Nanobody design against an archaeal thioredoxin family protein

A site built largely from loops and nonpolar side chains poses two chemical problems at once. A binder has to cover the greasy groups without crowding them, and it has to supply hydrogen-bond partners for the backbone it shields from water. The site here belongs to a thioredoxin family protein from a Candidatus Bathyarchaeota archaeon. All structures and outcomes below reflect how a structure prediction model sees the interface, and none is a laboratory measurement.

Target sequence, possibly a single domain: MGVNSEMNVKVEVIGVSPPCQRCKTTEENAKKAAEKLAPEGINVEITKLNVAAQETISKYGVLASPAIAINGVVKIMGKVPDASVIERLIRQSITS

Starting nanobody: QVQLQESGGGVVGPGGSLRLACAFSGRLDSNALVAWFRQTPGEERDFVAAILLSSGETSYGDFVEGRFTITRDNAKNTVNLQMNFLKPEDTADYYCAAVNQGYDEDSGIYWGQGTQVTVSS

A model of the two together, with the target as the first chain:
Amino acid sequence: MGVNSEMNVKVEVIGVSPPCQRCKTTEENAKKAAEKLAPEGINVEITKLNVAAQETISKYGVLASPAIAINGVVKIMGKVPDASVIERLIRQSITS
Amino acid sequence: QVQLQESGGGVVGPGGSLRLACAFSGRLDSNALVAWFRQTPGEERDFVAAILLSSGETSYGDFVEGRFTITRDNAKNTVNLQMNFLKPEDTADYYCAAVNQGYDEDSGIYWGQGTQVTVSS
């Protein structure tokens, strides 16, 4: 990985509000993936979106929660991904 | 499985009102999202309005500008879109969609077949 250059990845965890257990677990797994990637110089910014909010629907349409978008692209919906799956998806987003 | 049927479309003059209904059969999750979109030929679908059935939380597309109201009618098992102050620009096919969020039922996205709204000048 490049010295002093950081790869910045925006991860949006999309779920209902207030969050259900599936939404909470998905957020936890995204945080675990972010923690694993940080030593490699990959900075993951995690934000939460409400599946019902105008911003979410205007950007992504209707989604089955929980969902994960990485750098503006929905990668997973309707499932709770393991942290390793999220990690792999983040890595893939920066190698193309 | 969920089936959706829109109704209430028609022809109206500028400034007029229409009330669309999205009737659903089958089981929606207690936390399902129901939304309305519209589409003109050759364009992508535009977001109109959404309601989360558990909380009643609503959201609207920017172009709505307070003119439309989405509501749930539990007695009729419908989600309705009240459309006021209609403009020629609102002319489109209006579609409802429903999304189970994976609580009580498998997650899934279901679309209706659409209902035409024409606002003639």

Numbering runs sequentially along each chain, with no antibody scheme. Each design is made from, and compared with, the parent sequence, meaning the best one so far.

The first design, Ala35Pro/Ala50Pro, is expected to reduce affinity. In the parent sequence, Ala35 of CDR1 and Ala50 of CDR2 only graze the target's Val62 and Ile57, respectively. With the prolines, the model cannot place the nanobody reliably. Proline removes a backbone NH and restricts the chain, so the cost may lie in the nanobody's own fold.

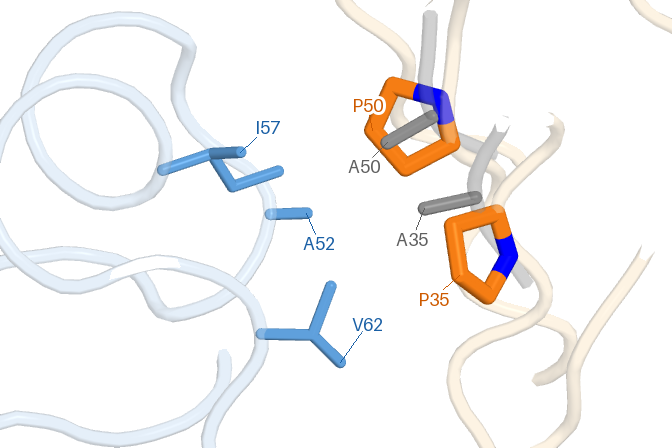
Ala35Pro and Ala50Pro near target Ala52, Ile57 and Val62, with old side chains gray, new ones orange and target residues blue. Each close-up shows one of several predicted models, with close polar atoms joined by dashes; the text goes by what most predictions agree on, which may be fewer bonds.

Ser59Gly/Gly102Leu is strongly disfavored by the calculation. Ser59, in CDR2, hydrogen-bonds to the backbone of the target's Ala52 and rests against Ala53 and Gln54, while Gly102, in CDR3, just brushes the target's Arg22. The variant has no dependable binding geometry. Losing the serine hydroxyl is a plausible cause, though the leucine may contribute.

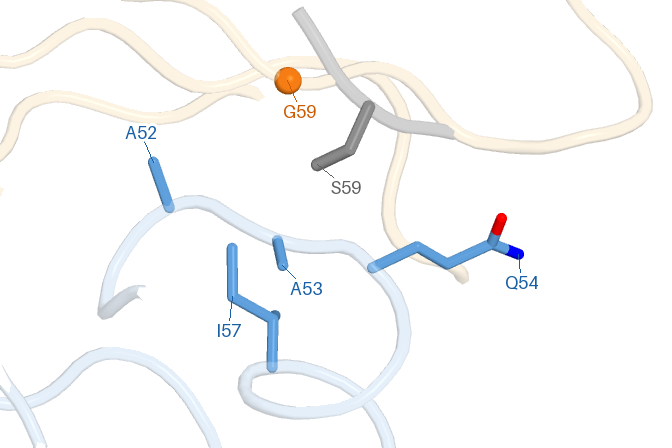
Ser59Gly beside target Ala52, Ala53, Gln54 and Ile57.

Leu52Met/Ser59Leu is expected to be a much weaker binder. The nanobody's Leu52, in CDR2, has only marginal contact with the target's Ala52, and a leucine at 59 cannot reproduce the serine's hydrogen bond. The placement becomes uncertain, so the new side chains have no contacts to interpret.

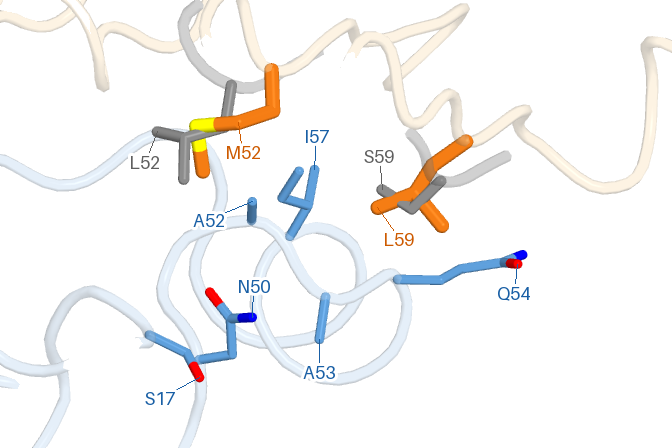
Leu52Met and Ser59Leu with target Asn50, Ala52, Ala53, Gln54 and Ile57.

The single replacement Asn31Met ranks far lower than the parent sequence. Asn31, in CDR1, scarcely reaches the target's Val16, yet with methionine the model finds no convincing complex. So faint a contact does not explain so large a loss.

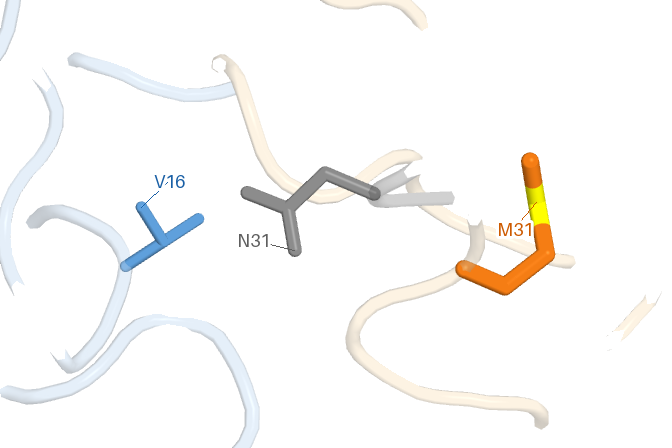
Asn31Met near target Val16.

Ser59Leu/Val99Leu is predicted to be severely damaging. Besides removing the serine hydroxyl, it enlarges Val99, a CDR3 residue lying against the target's Val62 and Ala64. No reliable arrangement emerges. Crowding is conceivable at either position, but their effects cannot be separated.

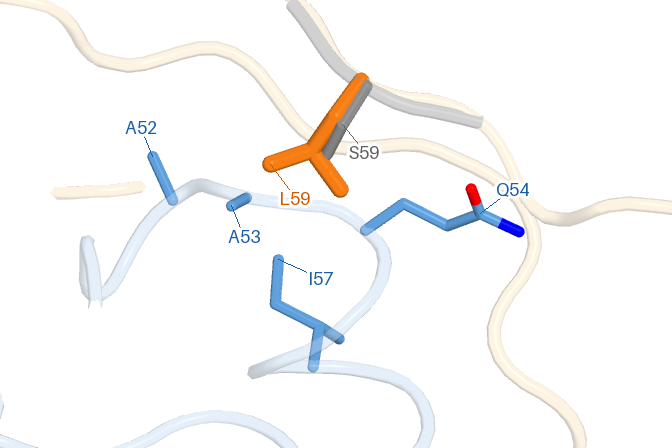
Ser59Leu, laid onto the parent's pose, with target Ala52, Ala53, Gln54 and Ile57.

The calculation disfavors Leu33Phe/Gly102Asn. Leu33, in CDR1, sits in a nonpolar patch formed by the target's Val51, Ala52 and Val62, and Gly102 is at the edge of the interface near Arg22. The variant cannot be positioned with confidence. A rigid aromatic ring may fit the patch less well than leucine, although the asparagine could also be responsible.

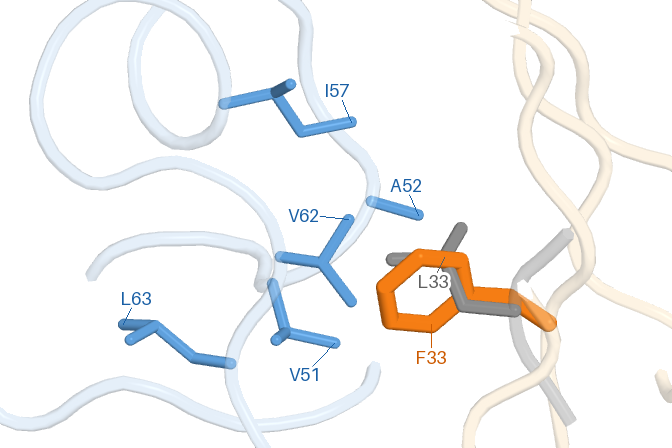
Leu33Phe among target Val51, Ala52, Ile57, Val62 and Leu63.

Ser59Thr, on its own, is expected to reduce affinity. Threonine keeps a hydroxyl that could in principle reach the backbone of the target's Ala52, but the modelled complex becomes unreliable. The added methyl group may crowd the target's Ala53 and Gln54 or turn the hydroxyl away, which suggests that shape matters here as well as polarity.

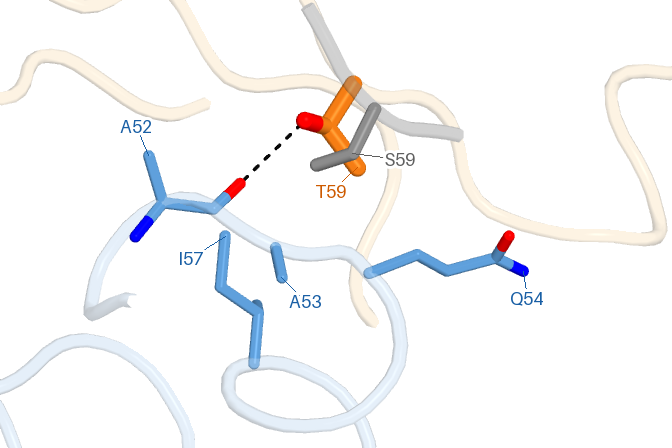
Ser59Thr next to target Ala52, Ala53, Gln54 and Ile57.

Ser59Arg/Ile109Thr ranks much lower. It puts a long, charged side chain where serine lies close to the target backbone, and a smaller, polar one where Ile109 of CDR3 covers the target's Met77. Either could weaken an existing contact, and the model settles on no clear binding mode. The starting nanobody is still the parent sequence.

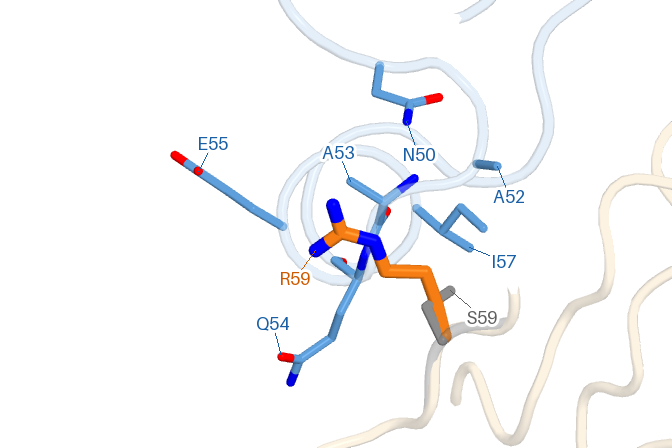
Ser59Arg, laid onto the parent's pose, near target Asn50, Ala52, Ala53, Gln54 and Ile57.

Gly102His/Gly108Arg is expected to enhance affinity greatly, and it becomes the parent sequence. Neither new CDR3 side chain holds a persistent contact with the target. The gains appear nearby: the nanobody's Gln101 adds a hydrogen bond to the backbone of the target's Leu63, and its Asp104 forms a salt bridge with the target's Arg22. Replacing flexible glycines may steady the loop in a useful shape, but neither replacement can be credited alone.

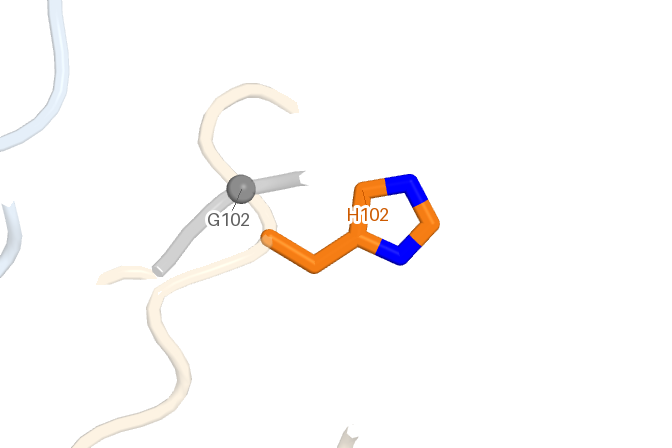
Gly102His, with no target residue close enough to be drawn.

Val99Ala is predicted to be advantageous and is carried forward. In the parent sequence, valine meets the target's Val62, Leu63 and Ala64, whereas alanine touches only Ala64. Around it, Gln101 gains contact with the target's Val16, His102 makes a backbone-to-backbone hydrogen bond with Ser65, and Ile109 reaches Leu63, although Leu33 loses the target's Val62. The smaller side chain seems to let the rest of CDR3 settle closer.

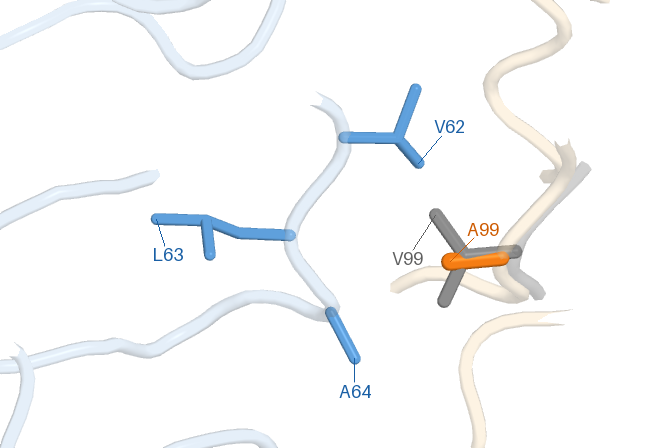
Val99Ala against target Val62, Leu63 and Ala64.

Ser107Pro/Ile109Thr is predicted to be tolerated, ranking about level with the parent sequence, which is retained. Ser107 of CDR3 hardly meets the target, while proline lies against its Met77, Gly78 and Lys79. Thr109 gives up the isoleucine's contacts with Leu63 and Met77 but stays against Val62 and hydrogen-bonds to its backbone. Leu33 regains the target's Val62, while His102 leaves Cys20 and the Asp104 salt bridge disappears. Gains and losses appear to cancel.

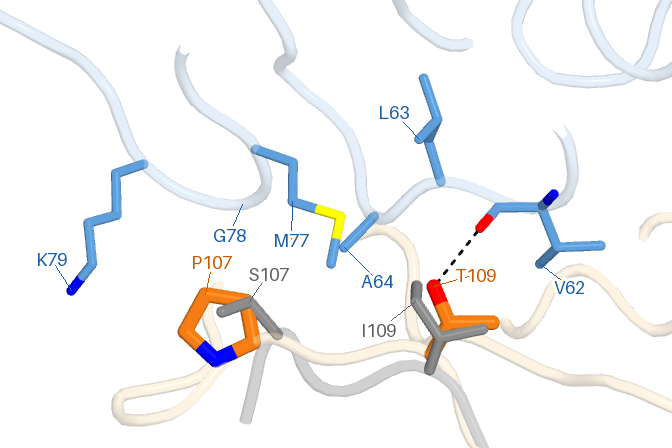
Ser107Pro and Ile109Thr with target Val62, Leu63, Ala64, Met77, Gly78 and Lys79.

Ala98Ile/Ala99Thr is heavily disfavored. Position 98 of CDR3 only skims the target's Val62 with either side chain. Threonine at 99 restores the valine-like contacts with Val62, Leu63 and Ala64. Despite some gains elsewhere, the backbone bond from His102 to the target's Ser65 and the contact of Ile109 with Leu63 are lost, and both had arrived with Ala99. This fits the idea that a branched residue at 99 holds the loop away, though Ile98 may share the blame.

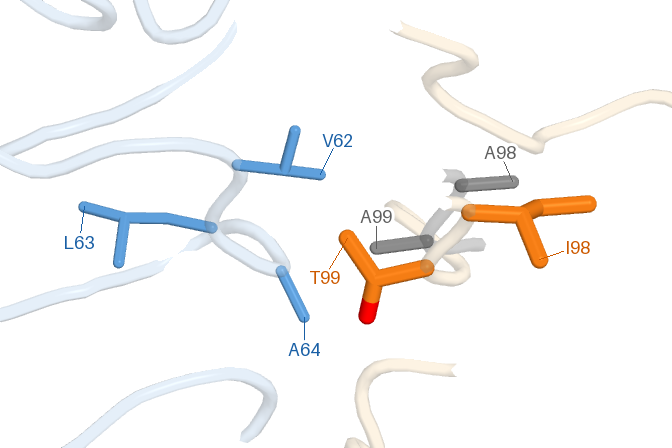
Ala98Ile and Ala99Thr beside target Val62, Leu63 and Ala64.

Glu57Met/Gln101Leu is expected to reduce affinity sharply. Glu57, in CDR2, hydrogen-bonds to the target's Asn50, whereas methionine merely leans on Asn50 and Ala52. Gln101 hydrogen-bonds to the target's Ser65 and to the backbone of Leu63 and Ser65, and it touches Val16 and Val51. Leucine keeps only glancing contacts there, and neighboring His102 loses its backbone bond and its contacts with the target's Val16 and Cys20. Nonpolar side chains appear unable to substitute for this polar network, though the pair is judged together.

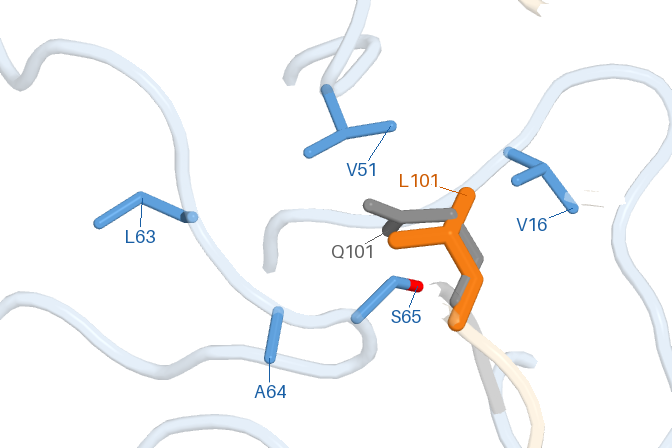
Gln101Leu among target Val16, Val51, Leu63, Ala64 and Ser65.

His102Gly/Ser107Pro is expected to be a stronger binder and becomes the parent sequence. Returning to glycine gives up the histidine's contacts with the target's Val16, Cys20 and Ser65, hydrogen bonds included, leaving a faint touch on Arg22. The Asp104 salt bridge and the contact of Ile109 with the target's Leu63 also go. Pro107 now rests on the target's Gly78 and Lys79. The contacts alone do not account for the gain, but proline may stiffen the loop, and histidine is evidently dispensable in this setting.

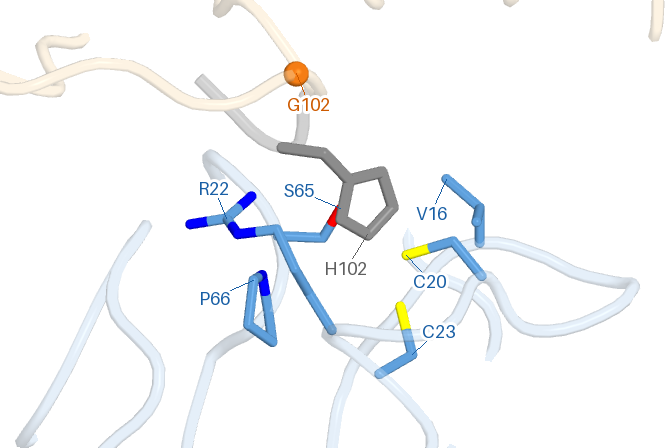
His102Gly near target Val16, Cys20, Arg22, Cys23, Ser65 and Pro66.

Leu33Ile ranks lower. Isoleucine keeps the leucine's contacts with the target's Val51 and Ala52 and adds Val62. Elsewhere, Gly102 and Tyr103 engage the target's Arg22, and Ile109 reaches Leu63. These additions do not explain the decline. Branching next to the backbone may suit CDR1 less well, and a broader set of contacts need not mean a better fit.

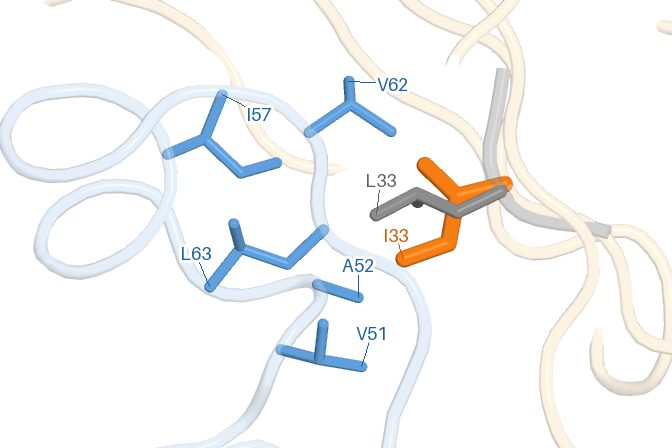
Leu33Ile with target Val51, Ala52, Ile57, Val62 and Leu63.

Ser59Arg/Ile109Leu is predicted to be highly damaging. The nanobody shifts on the target, and Glu57 loses its hydrogen bond to the target's Asn50. Arg59 lies on the target's Val62, Leu63, Ala64 and Met77, bonding to the Val62 backbone, while Leu109 moves from Val62 and Met77 over to Val16 and the backbone of Ser17. These contacts belong to a different binding mode, possibly because arginine cannot fit where serine sits.

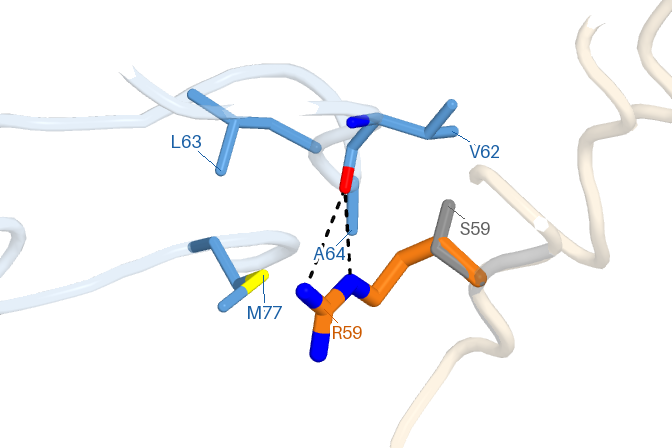
Ser59Arg, with the old binder laid onto the new pose, near target Val62, Leu63, Ala64 and Met77.

Asp104Leu is disfavored by the calculation. In the parent sequence, this CDR3 aspartate is only loosely in touch with the target's Gly78 and Lys79. Leu104 makes a backbone-to-backbone hydrogen bond with Gly78, and Pro107 gains the target's Met77, so the contacts give no reason for the loss. A charged residue may simply suit this peripheral position, close to a lysine, better than a greasy one.

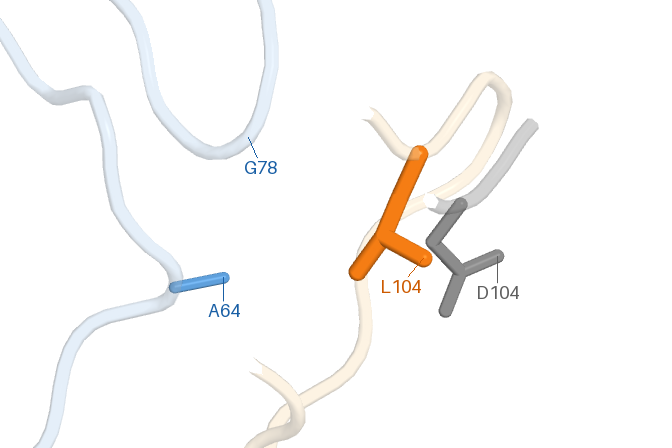
Asp104Leu near target Ala64 and Gly78.

Leu33Arg/Glu57Asp is expected to be a far weaker binder. It brings a charge to the nonpolar patch at the target's Val51 and Ala52 and shortens the side chain that reaches the target's Asn50. Both are plausible liabilities, and the model no longer yields a trustworthy complex in which to tell them apart.

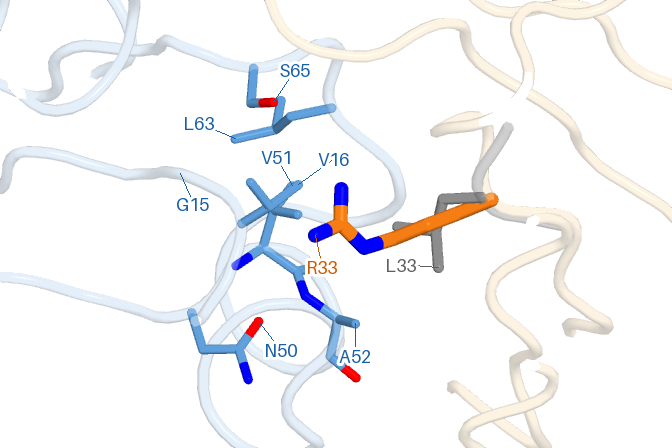
Leu33Arg, laid onto the parent's pose, near target Val16, Asn50, Val51, Ala52, Leu63 and Ser65.

The best design overall is the one produced by His102Gly/Ser107Pro. Relative to the starting nanobody it carries Val99Ala/Ser107Pro/Gly108Arg, it ranks far higher, and its interface is predicted with confidence.

Final sequence: QVQLQESGGGVVGPGGSLRLACAFSGRLDSNALVAWFRQTPGEERDFVAAILLSSGETSYGDFVEGRFTITRDNAKNTVNLQMNFLKPEDTADYYCAAANQGYDEDPRIYWGQGTQVTVSS

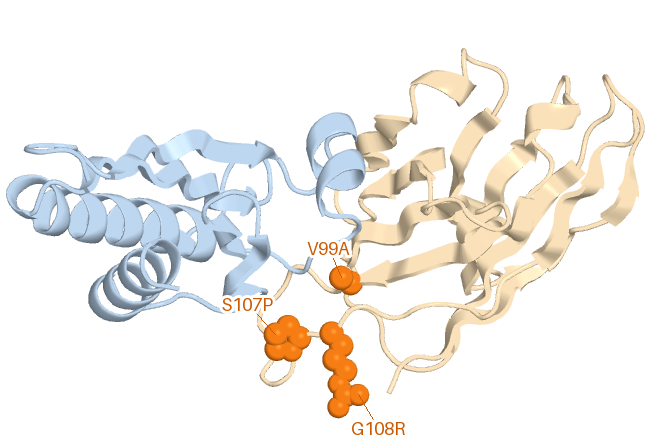
The final complex, with the target pale blue, the binder pale orange and the side chains that differ from the start as orange spheres.

For this target, the predictions favor a close-fitting nonpolar surface held by a few well-placed polar groups. Binder Leu33 covers the target's Val51 and Ala52, and Ile109 covers Val62 and Met77. The framework phenylalanines, never varied here, also take part: Phe37 meets the target's Ile57, Gly61 and Val62, and Phe47 meets Gln54 and Ile57. The polar anchors are a small serine at binder position 59 for the target's Ala52 backbone, a glutamate at 57 for Asn50, and a glutamine at 101 for Ser65 and the Leu63 backbone. Every design that changes one of these anchors ranks lower, though only Ser59Thr does so in isolation.

Within CDR3, the predictions favor a small alanine at 99 against the target's Ala64. The best design also has Pro107 over the target's Gly78 and Lys79, a backbone hydrogen bond from Glu105 to Lys79, and Arg108, which makes no lasting target contact. Neither Pro107 nor Arg108 is tested alone. The calculations argue against changing Ser59 or Leu33, adding bulk at 98 and 99, putting prolines at 35 and 50 together, and exchanging the polar residues at 31, 57, 101 and 104 for greasy ones, even where doing so adds contacts.